Scientist: The target is the DUF2507 domain-containing protein from Bacillaceae, and the binder is a 90-residue minibinder.

Target sequence: MVRVALNYAIMIEQVKQKGYKESEIINALKTQDMEFFEECGNGLPNWETLHSYYVKNEEAVRSLIAGDYEITFLTKGTLKRLLHIKYGLTEGKDFEDKGEVLVNLTLKKSKFSSLSSVLAKNWSIIIVKEDSVHVTFNIELAIKSGKR

Starting binder sequence: MSLQEKEEAIKKAFSELVDIFKQNPELLTEENYRKLVKEKIKSHVPVSSKLFLSKLESWGAIFIENFEDDPDLAVPSFGYNIFELYLELN

Predicted complex (target, then binder):
């Protein structure tokens, strides 16, 4: 498990969503194939940022591709971006922003477990209901001593 | 400023803040974070939004937690989030 900034996780996720496997992604990073990445999505801020990260952090990138990571910090805006890009959840359609809490999110249990493992610790998940297939939950800012 | 220049300036400002706390760990408090983050960001990019500054200042507790865990992750983690918020609010 690796702790990582959001932008690297999202850049890798965009490539994975095109169906590429680890070996293909690593080869593109090794060869600096920027056209490969540009066709997958948007760099955050650019795809050279991912290459620079890879050069110093090869094993971390392998963990990102495997989905074995935790995001270090999310604003509400970047949380919504994670929910949209990785989990296909769209504000207004799949959940509602009540200011300090996002409400009525629903995921299959495997996707919920994935979100629970990657979600930055400045956010807490509150389960509203659960059946054999789905979890319905809210996401709110975590309350900790010294967190403010 | 271009988008690239804005991001680089924001990351530089935040890197300077992180370096101050690395060199002076006894200064790592929420109060000092709030003062420094505002001062460093304003000295590197034009800021028109008081809401933007207020949101940056509110991240003190989570910044301290992340810094104490790994200071070298603080710049990339917070730098990107600050840049995205900057574009939204300024």
């Amino acid at each position: 498990m690796v702790r990582v900034a959001l932008n690297y996780a999202i850049m890798i996720e965009q490539v994975k969503q095109k169906g590429y496997k680890e070996s293909e992604i690593i080869n593109a990073l090794k060869t600096q194939d920027m056209e490969f990445f540009e066709e997958c999505g948007n760099g955050l801020p650019n795809w050279e940022t991912l290459h620079s990260y890879y050069v110093k952090n090869e094993e971390a990138v392998r963990s990102l591709i495997a989905g074995d990571y935790e995001i270090t910090f999310l604003t509400k805006g970047t949380l919504k971006r994670l929910l949209h890009i990785k989990y296909g959840l769209t504000e207004g359609k799949d959940f509602e922003d009540k200011g300090e809490v996002l409400v009525n999110l629903t995921l299959k249990k495997s996707k919920f477990s994935s979100l629970s493992s990657v979600l930055a610790k400045n956010w807490s998940i509150i389960i509203v209901k659960e059946d054999s297939v789905h979890v319905t939950f809210n996401i709110e800012l975590a309350i900790k001593s010294g967190k403010r | 400023m271009s988008l690239q220049e804005k991001e680089e300036a924001i990351k530089k400002a935040f890197s300077e803040l992180v370096d101050i706390f690395k060199q002076n760990p006894e200064l790592l408090t929420e109060e000092n974070y709030r003062k420094l983050v505002k001062e460093k960001i304003k000295s590197h990019v034009p800021v028109s939004s008081k809401l933007f500054l207020s949101k940056l200042e509110s991240w003190g507790a989570i910044f301290i937690e992340n810094f104490e865990d790994d200071p070298d992750l603080a710049v990339p983690s917070f730098g990107y989030n600050i840049f995205e918020l900057y574009l939204e609010l300024n």

Nothing here has been measured in a lab: the structures are computed, and each effect is called from how a structure prediction model scores the interface. The first mutation is Asp69Pro. Asp69 sits in the binder's helix 3 and forms a salt bridge with the target's Arg3. What happens when proline replaces it?

Colleague: The prediction hardly moves. By the model, this variant is about as likely to bind as the starting design, which stays the current lead. Pro69 has no lasting contact with the target. Proline carries no charge, so the salt bridge is gone, yet that loss seems to cost little here.

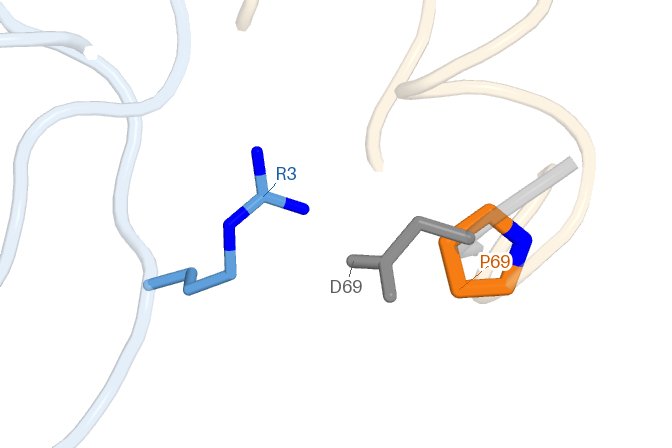
Close-up of Asp69Pro near the target's Arg3, with the old side chain in gray, the new one in orange and the target in blue. Here and below, any dashes link polar atoms that lie close in one sampled model; the text counts only contacts that most of the models share.

Scientist: At the same position, take Asp69Trp. The aspartate is back in place in the current lead, paired with Arg3, and now a large aromatic side chain replaces it.

Colleague: Again there is no real change in the modelled interaction, and the current lead stays. Trp69 lies against Arg3, so contact with that target residue survives without the opposite charges. Surface contact may roughly make up for the lost salt bridge, though the proline result suggests that this spot matters little either way.

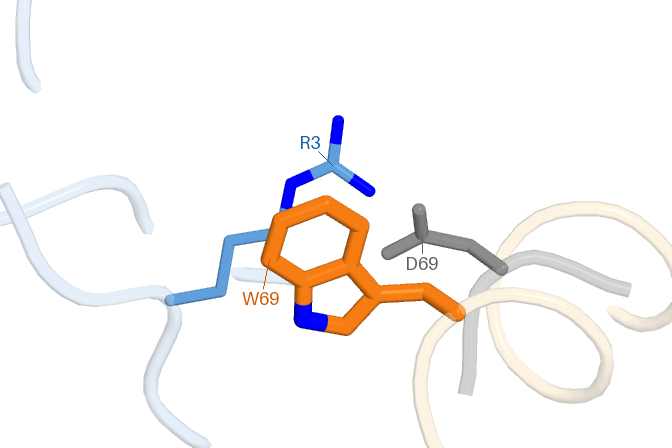
Close-up of Asp69Trp beside the target's Arg3.

Scientist: Next is Ile62Pro, also in helix 3. Ile62 rests against Phe73 and Asn122 of the target, both in loops. What does proline do there?

Colleague: It makes a far better predicted binder, and this variant becomes the current lead. Pro62 touches the same two target residues, Phe73 and Asn122. What differs is the pose, which shifts, and binder residue Asn66 gains a hydrogen bond to the backbone of the target's Thr72. The shift may matter more than the side chain itself, but the contacts at position 62 don't explain so large a gain.

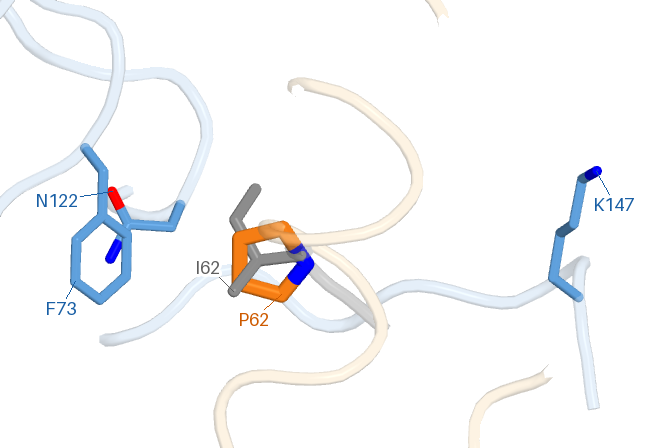
Close-up of Ile62Pro with the target's Phe73, Asn122 and Lys147.

Scientist: Two residues along is Ile64, which has no lasting contact with the target. The mutation is Ile64Ser, a small polar side chain for a greasy one.

Colleague: This variant is less likely to bind, by the model, so the proline-62 design remains the current lead. Ser64 doesn't touch the target steadily either, so interface contacts can't account for the drop. One possibility is that a greasy side chain here helps the binder hold its own shape.

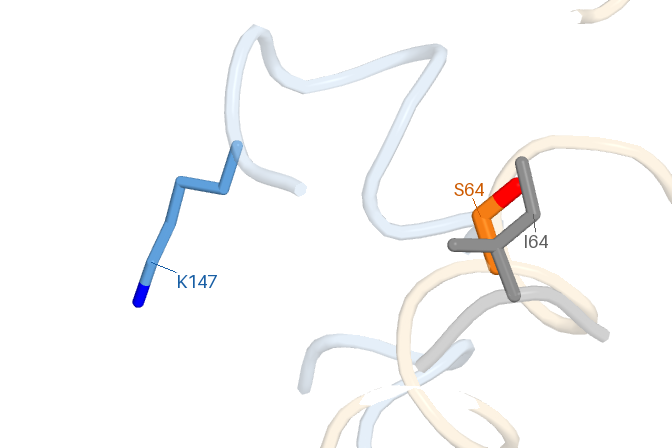
Close-up of Ile64Ser, with the target's Lys147 drawn.

Scientist: Now Trp59Leu, still in helix 3. Trp59 lies against the target's Phe73 and Thr75. Leucine is also greasy, but smaller and without a ring.

Colleague: The modelled interaction gets weaker, and the current lead is unchanged. Leu59 still meets Phe73 but no longer reaches Thr75. Elsewhere, Gln4 gains a hydrogen bond to Asn46, Leu73 settles on Arg3 and Glu84 touches Thr78, while Asn66 loses a hydrogen bond to Arg3. Those gains don't rescue the prediction. A likely reason is that leucine offers less surface than the aromatic residue it replaces.

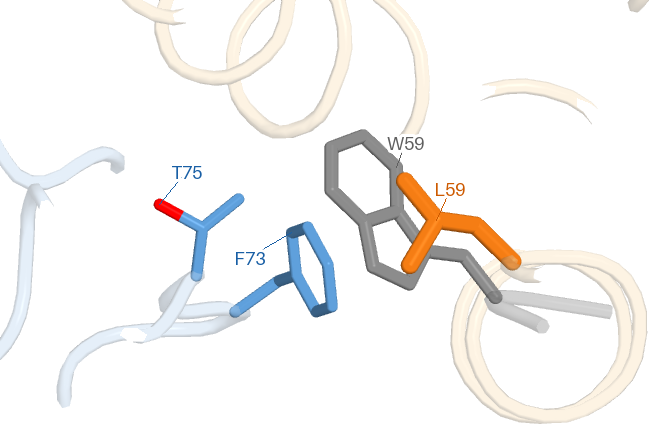
Close-up of Trp59Leu against the target's Phe73 and Thr75.

Scientist: Back to position 64, this time with a charge: Ile64Glu. The isoleucine it replaces has no steady contact with the target.

Colleague: Here the drop is large: this is a far poorer predicted binder, and the current lead stands. The model doesn't settle on a trustworthy placement for the variant, so there are no new contacts to interpret. Serine also lowered the prediction at this position, so the common thread may be that position 64 wants a greasy side chain, with a charge tolerated even less than a small polar group.

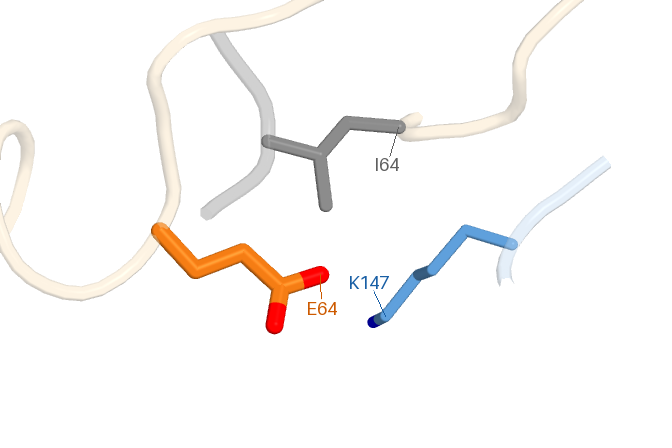
Close-up of Ile64Glu, laid onto the earlier design's pose, with the target's Lys147 drawn.

Scientist: On to helix 4 and Tyr80Phe. In the current lead, Tyr80 rests against the target's Leu6 and Leu44 and hydrogen-bonds to Arg81. The mutation removes only the hydroxyl group.

Colleague: Without it, the variant is more likely to bind, by the model, and it becomes the current lead. Phe80 lies against Leu6, Asn7 and Leu44, and the hydrogen bond to Arg81 is gone. Around it, Asp69 and Leu73 now touch Arg3, and Leu73 also meets Thr72, though Asn66 loses its hydrogen bond to Arg3. The plainest inference is that a fully nonpolar ring suits the two target leucines better than one carrying a hydroxyl.

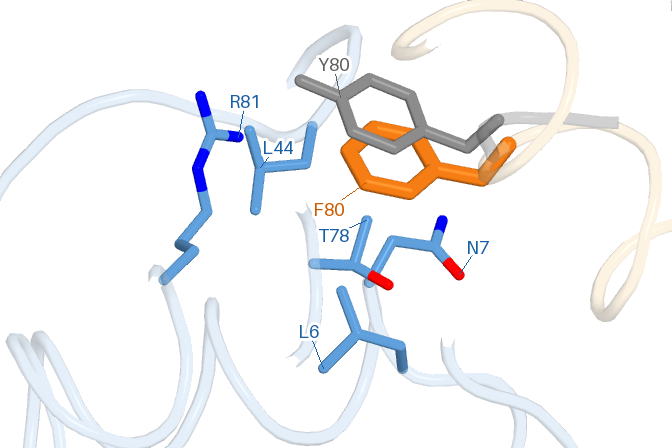
Close-up of Tyr80Phe with the target's Leu6, Asn7, Leu44, Thr78 and Arg81.

Scientist: Its neighbour is next: Asn81Leu. Asn81 hydrogen-bonds to the backbone of Phe73 and Thr75 and to Thr78, and it also lies against all or part of that stretch. Leucine is of similar size but can't hydrogen-bond through its side chain.

Colleague: That makes a far poorer predicted binder, and the phenylalanine-80 design stays the current lead. Leu81 touches Phe73, Thr75 and Thr78, and even adds Leu6, so there is no shortage of contact. What has vanished is every hydrogen bond the asparagine made. Those polar groups on the target are probably left without their partner.

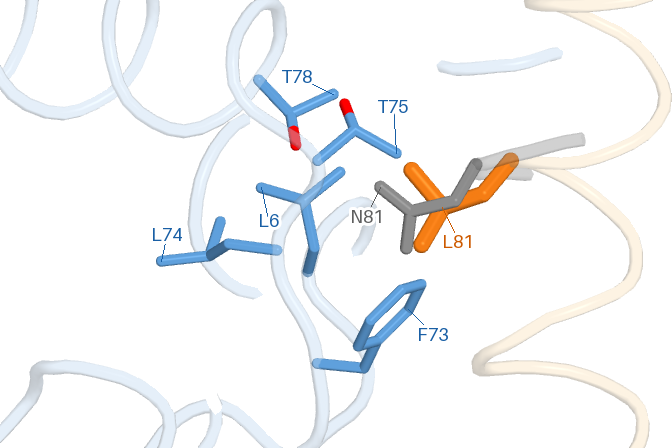
Close-up of Asn81Leu with the target's Leu6, Phe73, Leu74, Thr75 and Thr78.

Scientist: Returning to helix 3, consider Ala61Phe. Ala61 only grazes the target's Lys144 and Ser145. Does a big aromatic side chain find more to hold?

Colleague: It doesn't. The modelled interaction gets weaker, and the current lead is kept. Phe61 makes no lasting contact with the target. Asn66 gains a hydrogen bond to Arg3 but stops touching Thr72, and Leu73 loses its contacts with both Arg3 and Thr72. Phenylalanine is much bulkier than alanine, so it may disturb the neighbouring fit without earning a contact of its own.

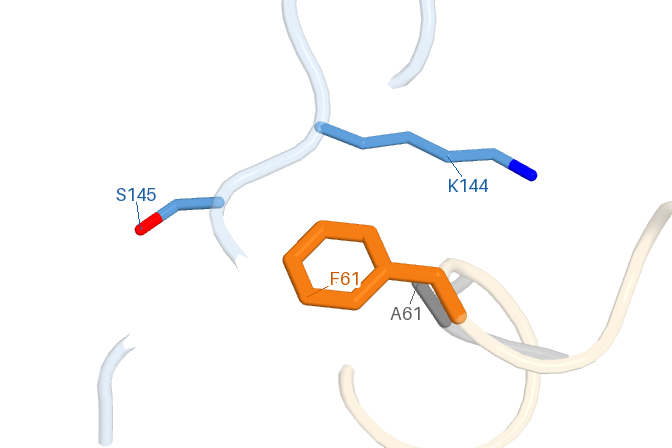
Close-up of Ala61Phe near the target's Lys144 and Ser145.

Scientist: Then Pro76Met, in helix 4. Pro76 sits against the target's Tyr8, and methionine is longer and more flexible.

Colleague: The variant is much less likely to bind, by the model, so the current lead holds. Yet Met76 still meets Tyr8, and neighbouring Ser77 even picks up a contact with Ala5. The contacts don't explain the large loss. Perhaps the rigid proline helps shape this part of the binder, but that is only a guess.

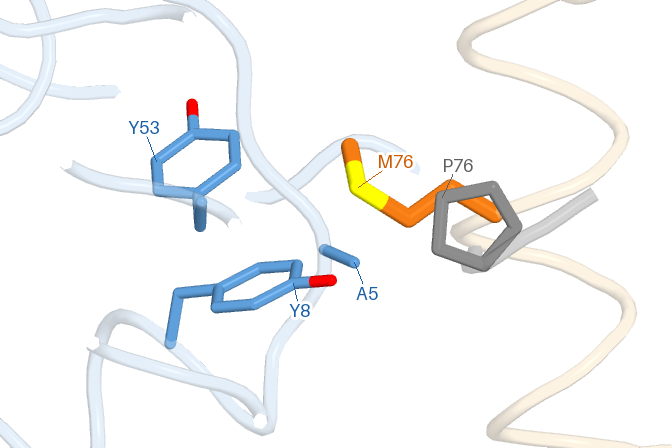
Close-up of Pro76Met with the target's Ala5, Tyr8 and Tyr53.

Scientist: What about helix 1? The mutation is Glu7Tyr. Glu7 rests against the target's Pro45 and makes no salt bridge.

Colleague: This one is a better predicted binder, and it takes over as the current lead. Tyr7 keeps the contact with Pro45 and adds a hydrogen bond to the target's Asn7. Further off, Gln4 hydrogen-bonds to Asn46, Asn66 to Arg3, and Phe83 comes to lie against Pro45. An aromatic ring is a natural neighbour for a proline, and here its hydroxyl finds a polar partner too, which may be why tyrosine does better than a charged glutamate.

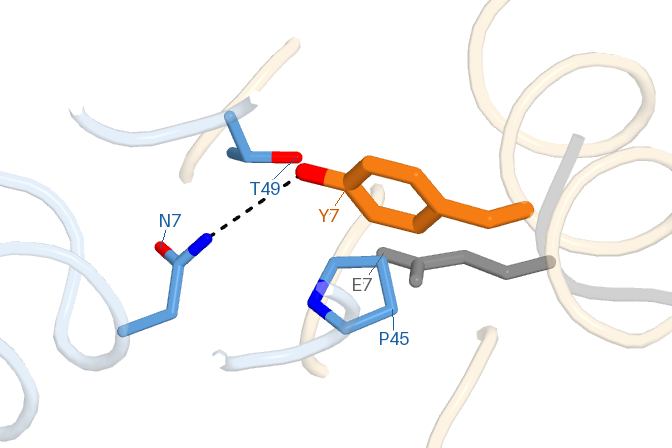
Close-up of Glu7Tyr with the target's Asn7, Pro45 and Thr49.

Scientist: Back to position 80 in helix 4, where the current lead has phenylalanine against Leu6, Asn7 and Leu44. The mutation is Phe80Thr, which is smaller and partly polar.

Colleague: The modelled interaction gets far weaker, and the tyrosine-7 design remains the current lead. Thr80 still touches Leu6 and Asn7 and gains a hydrogen bond to Asn7, but it no longer meets Leu44. Asn66 also loses its hydrogen bond to Arg3. Threonine is probably too small to fill the space the ring occupied, and one new hydrogen bond doesn't compensate.

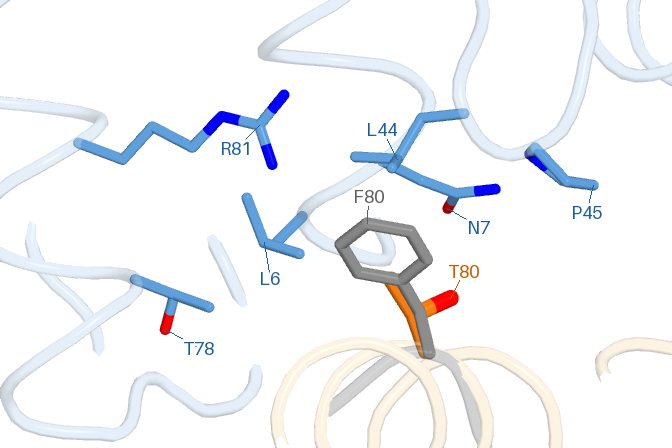
Close-up of Phe80Thr with the target's Leu6, Asn7, Leu44, Pro45, Thr78 and Arg81.

Scientist: Suppose the greasy character is kept but the ring is dropped: Phe80Leu, again replacing the side chain that meets Leu6, Asn7 and Leu44.

Colleague: By the model, that too is far less likely to bind, and the current lead doesn't change. Leu80 holds on to Asn7 alone. Glu65 gains a salt bridge with Arg3, but Asn66 loses its hydrogen bond to that same residue and Phe83 comes away from Pro45. Being nonpolar is evidently not enough here; the breadth of an aromatic ring seems to matter as well.

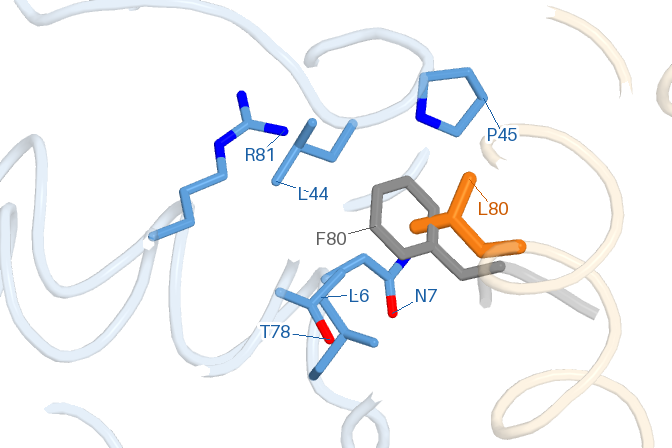
Close-up of Phe80Leu with the target's Leu6, Asn7, Leu44, Pro45, Thr78 and Arg81.

Scientist: Now Glu65His in helix 3. In the current lead, Glu65 has no steady contact with the target.

Colleague: It is a poorer predicted binder, and the current lead stays in place. His65 makes only fleeting contact with the target's Lys121. With a lysine close by, giving up glutamate's negative charge is a plausible cost, even though no salt bridge is seen in the current lead.

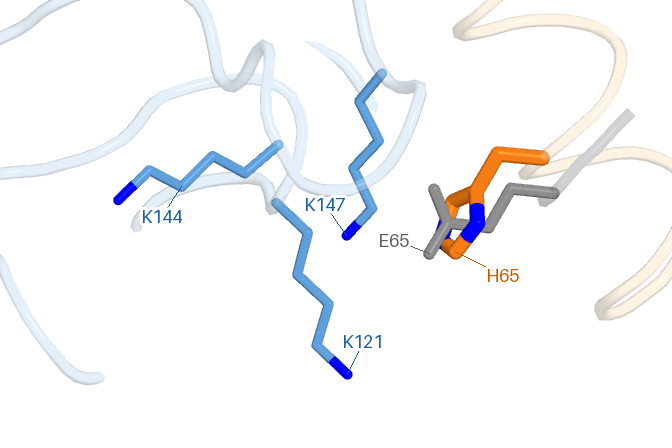
Close-up of Glu65His with the target's Lys121, Lys144 and Lys147.

Scientist: Phe78Trp is next, in helix 4. Phe78 lies against the target's Phe73, and tryptophan is a larger aromatic.

Colleague: The larger ring leaves the variant less likely to bind, by the model, and the current lead carries on. Trp78 still rests on Phe73, and Tyr7 gains a contact with Thr49, so nothing in the contact list accounts for the loss. The extra bulk may simply fit less well at this spot.

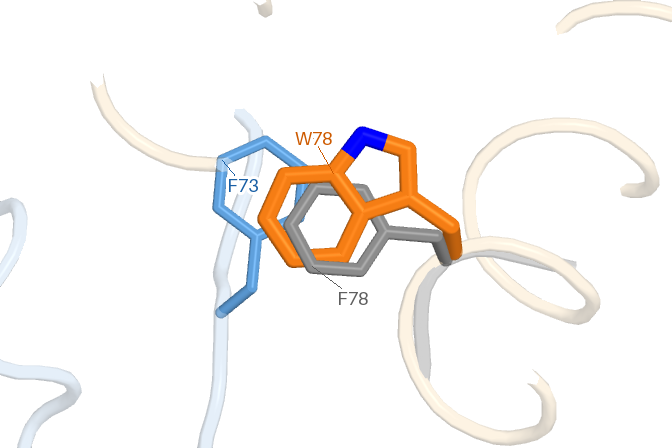
Close-up of Phe78Trp against the target's Phe73.

Scientist: Does the same swap behave differently at position 80? The mutation is Phe80Trp, where phenylalanine touches Leu6, Asn7 and Leu44.

Colleague: There the prediction is essentially level, so the current lead is retained. Trp80 meets Asn7, Leu44 and Pro45, giving up Leu6 and gaining the proline. Either of these nonpolar-faced aromatics seems able to cover the patch, in contrast to threonine and leucine.

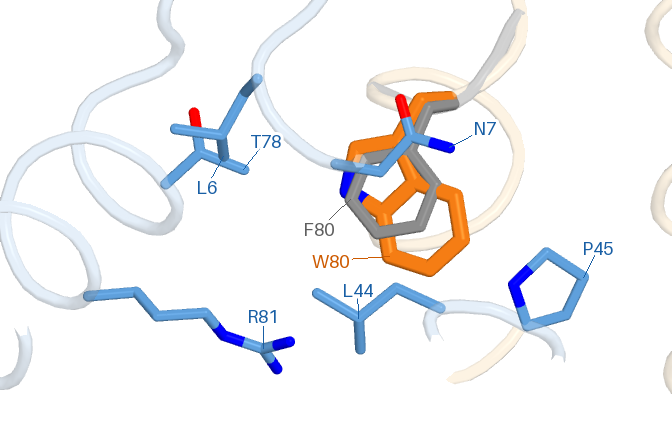
Close-up of Phe80Trp with the target's Leu6, Asn7, Leu44, Pro45, Thr78 and Arg81.

Scientist: And Phe80Asn, a compact and fully polar side chain in place of that same phenylalanine?

Colleague: The model gives a far poorer predicted binder, and the current lead is untouched. Asn80 keeps only the contact with the target's Asn7, losing both leucines, while Tyr7 gains Thr49. A small polar side chain offers little to Leu6 and Leu44, which is the likely reason.

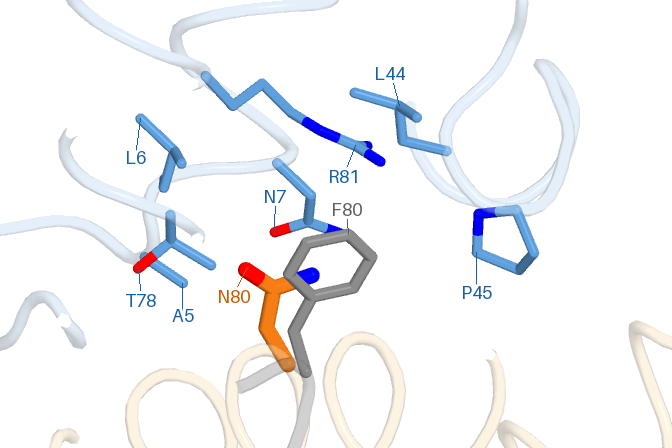
Close-up of Phe80Asn with the target's Ala5, Leu6, Asn7, Leu44, Pro45, Thr78 and Arg81.

Scientist: Position 59 comes up once more, with Trp59Tyr. Trp59 rests against the target's Phe73 and Thr75, and tyrosine is a smaller aromatic with a hydroxyl.

Colleague: The modelled interaction gets stronger, and this variant becomes the current lead. Tyr59 touches the same pair, Phe73 and Thr75. Elsewhere, Tyr7 reaches Thr49 and Glu65 forms salt bridges with Arg3 and Lys121, while Asn66 loses its hydrogen bond to Arg3. Tyrosine keeps the ring that leucine lacked, and its smaller size may let the surroundings settle better.

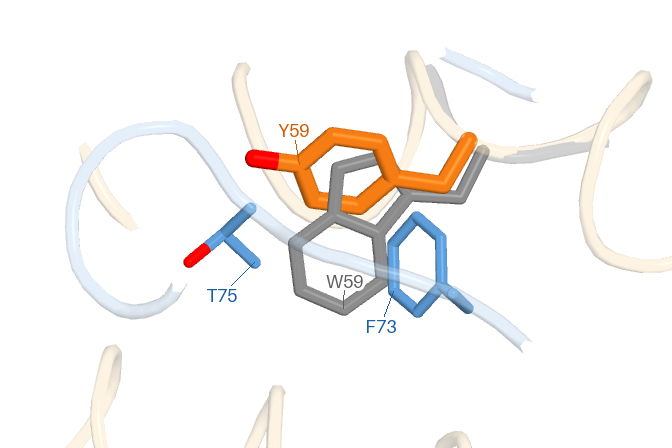
Close-up of Trp59Tyr against the target's Phe73 and Thr75.

Scientist: So which design comes out best overall, and how does it compare with the start?

Colleague: The best is this tyrosine-59 design, which carries Glu7Tyr, Trp59Tyr, Ile62Pro and Tyr80Phe. It is a far better predicted binder than the starting design, and the model is confident in its interface.

Final binder sequence: MSLQEKYEAIKKAFSELVDIFKQNPELLTEENYRKLVKEKIKSHVPVSSKLFLSKLESYGAPFIENFEDDPDLAVPSFGFNIFELYLELN

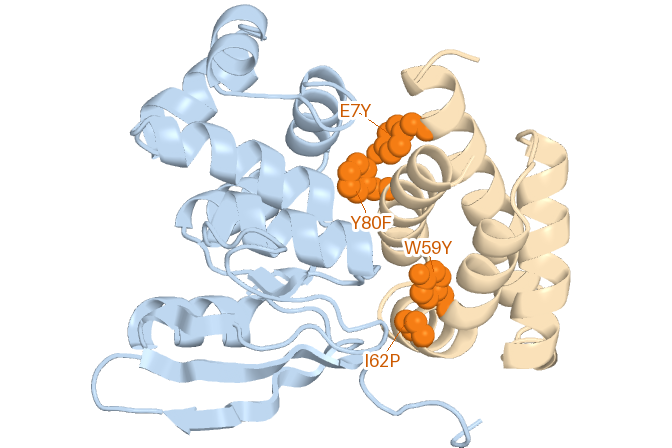
The whole final complex, with the target in pale blue, the binder in pale orange and the side chains that differ from the start as orange spheres.

Scientist: What does this target want from a binder, then?

Colleague: The predictions favor a binder that covers two neighbouring patches and respects the charges around them. The first patch is the target's Leu6, Asn7 and Leu44, with Pro45 beside it. Position 80 covers it and needs a broad aromatic: phenylalanine and tryptophan come out level, phenylalanine beats tyrosine, and threonine, leucine and asparagine all do far worse. At position 7, tyrosine is favored over glutamate, next to Pro45 and Asn7.

The second patch is the loop from Thr72 to Thr75. Position 59 calls for an aromatic there, with tyrosine ahead of tryptophan and leucine behind, though leucine was tried in an earlier lead. Phenylalanine is preferred to tryptophan at 78. Asparagine at 81 looks especially valuable, because its hydrogen bonds to the loop and to Thr78 are not replaced by leucine's greasy contact. Proline at 62 brings a large predicted gain, for reasons the contacts leave open.

The target also shows positive charges at Arg3, Arg81, Lys121 and Arg148, and in the final model Glu65, Asp69, Glu68 and Glu84 pair with them. Of these, the predictions support keeping glutamate at 65, while position 69 tolerated losing its charge in the starting design. The other two weren't varied.

What to avoid is clearer in some places than in others. Small or polar side chains at 80 are costly, and so is a merely greasy one at 81. Extra bulk at 61 doesn't help. Serine or glutamate at 64 and methionine at 76 also lower the prediction, even though contacts with the target don't show why, so isoleucine and proline are best left there. All of this remains a set of computed preferences until someone tests binding.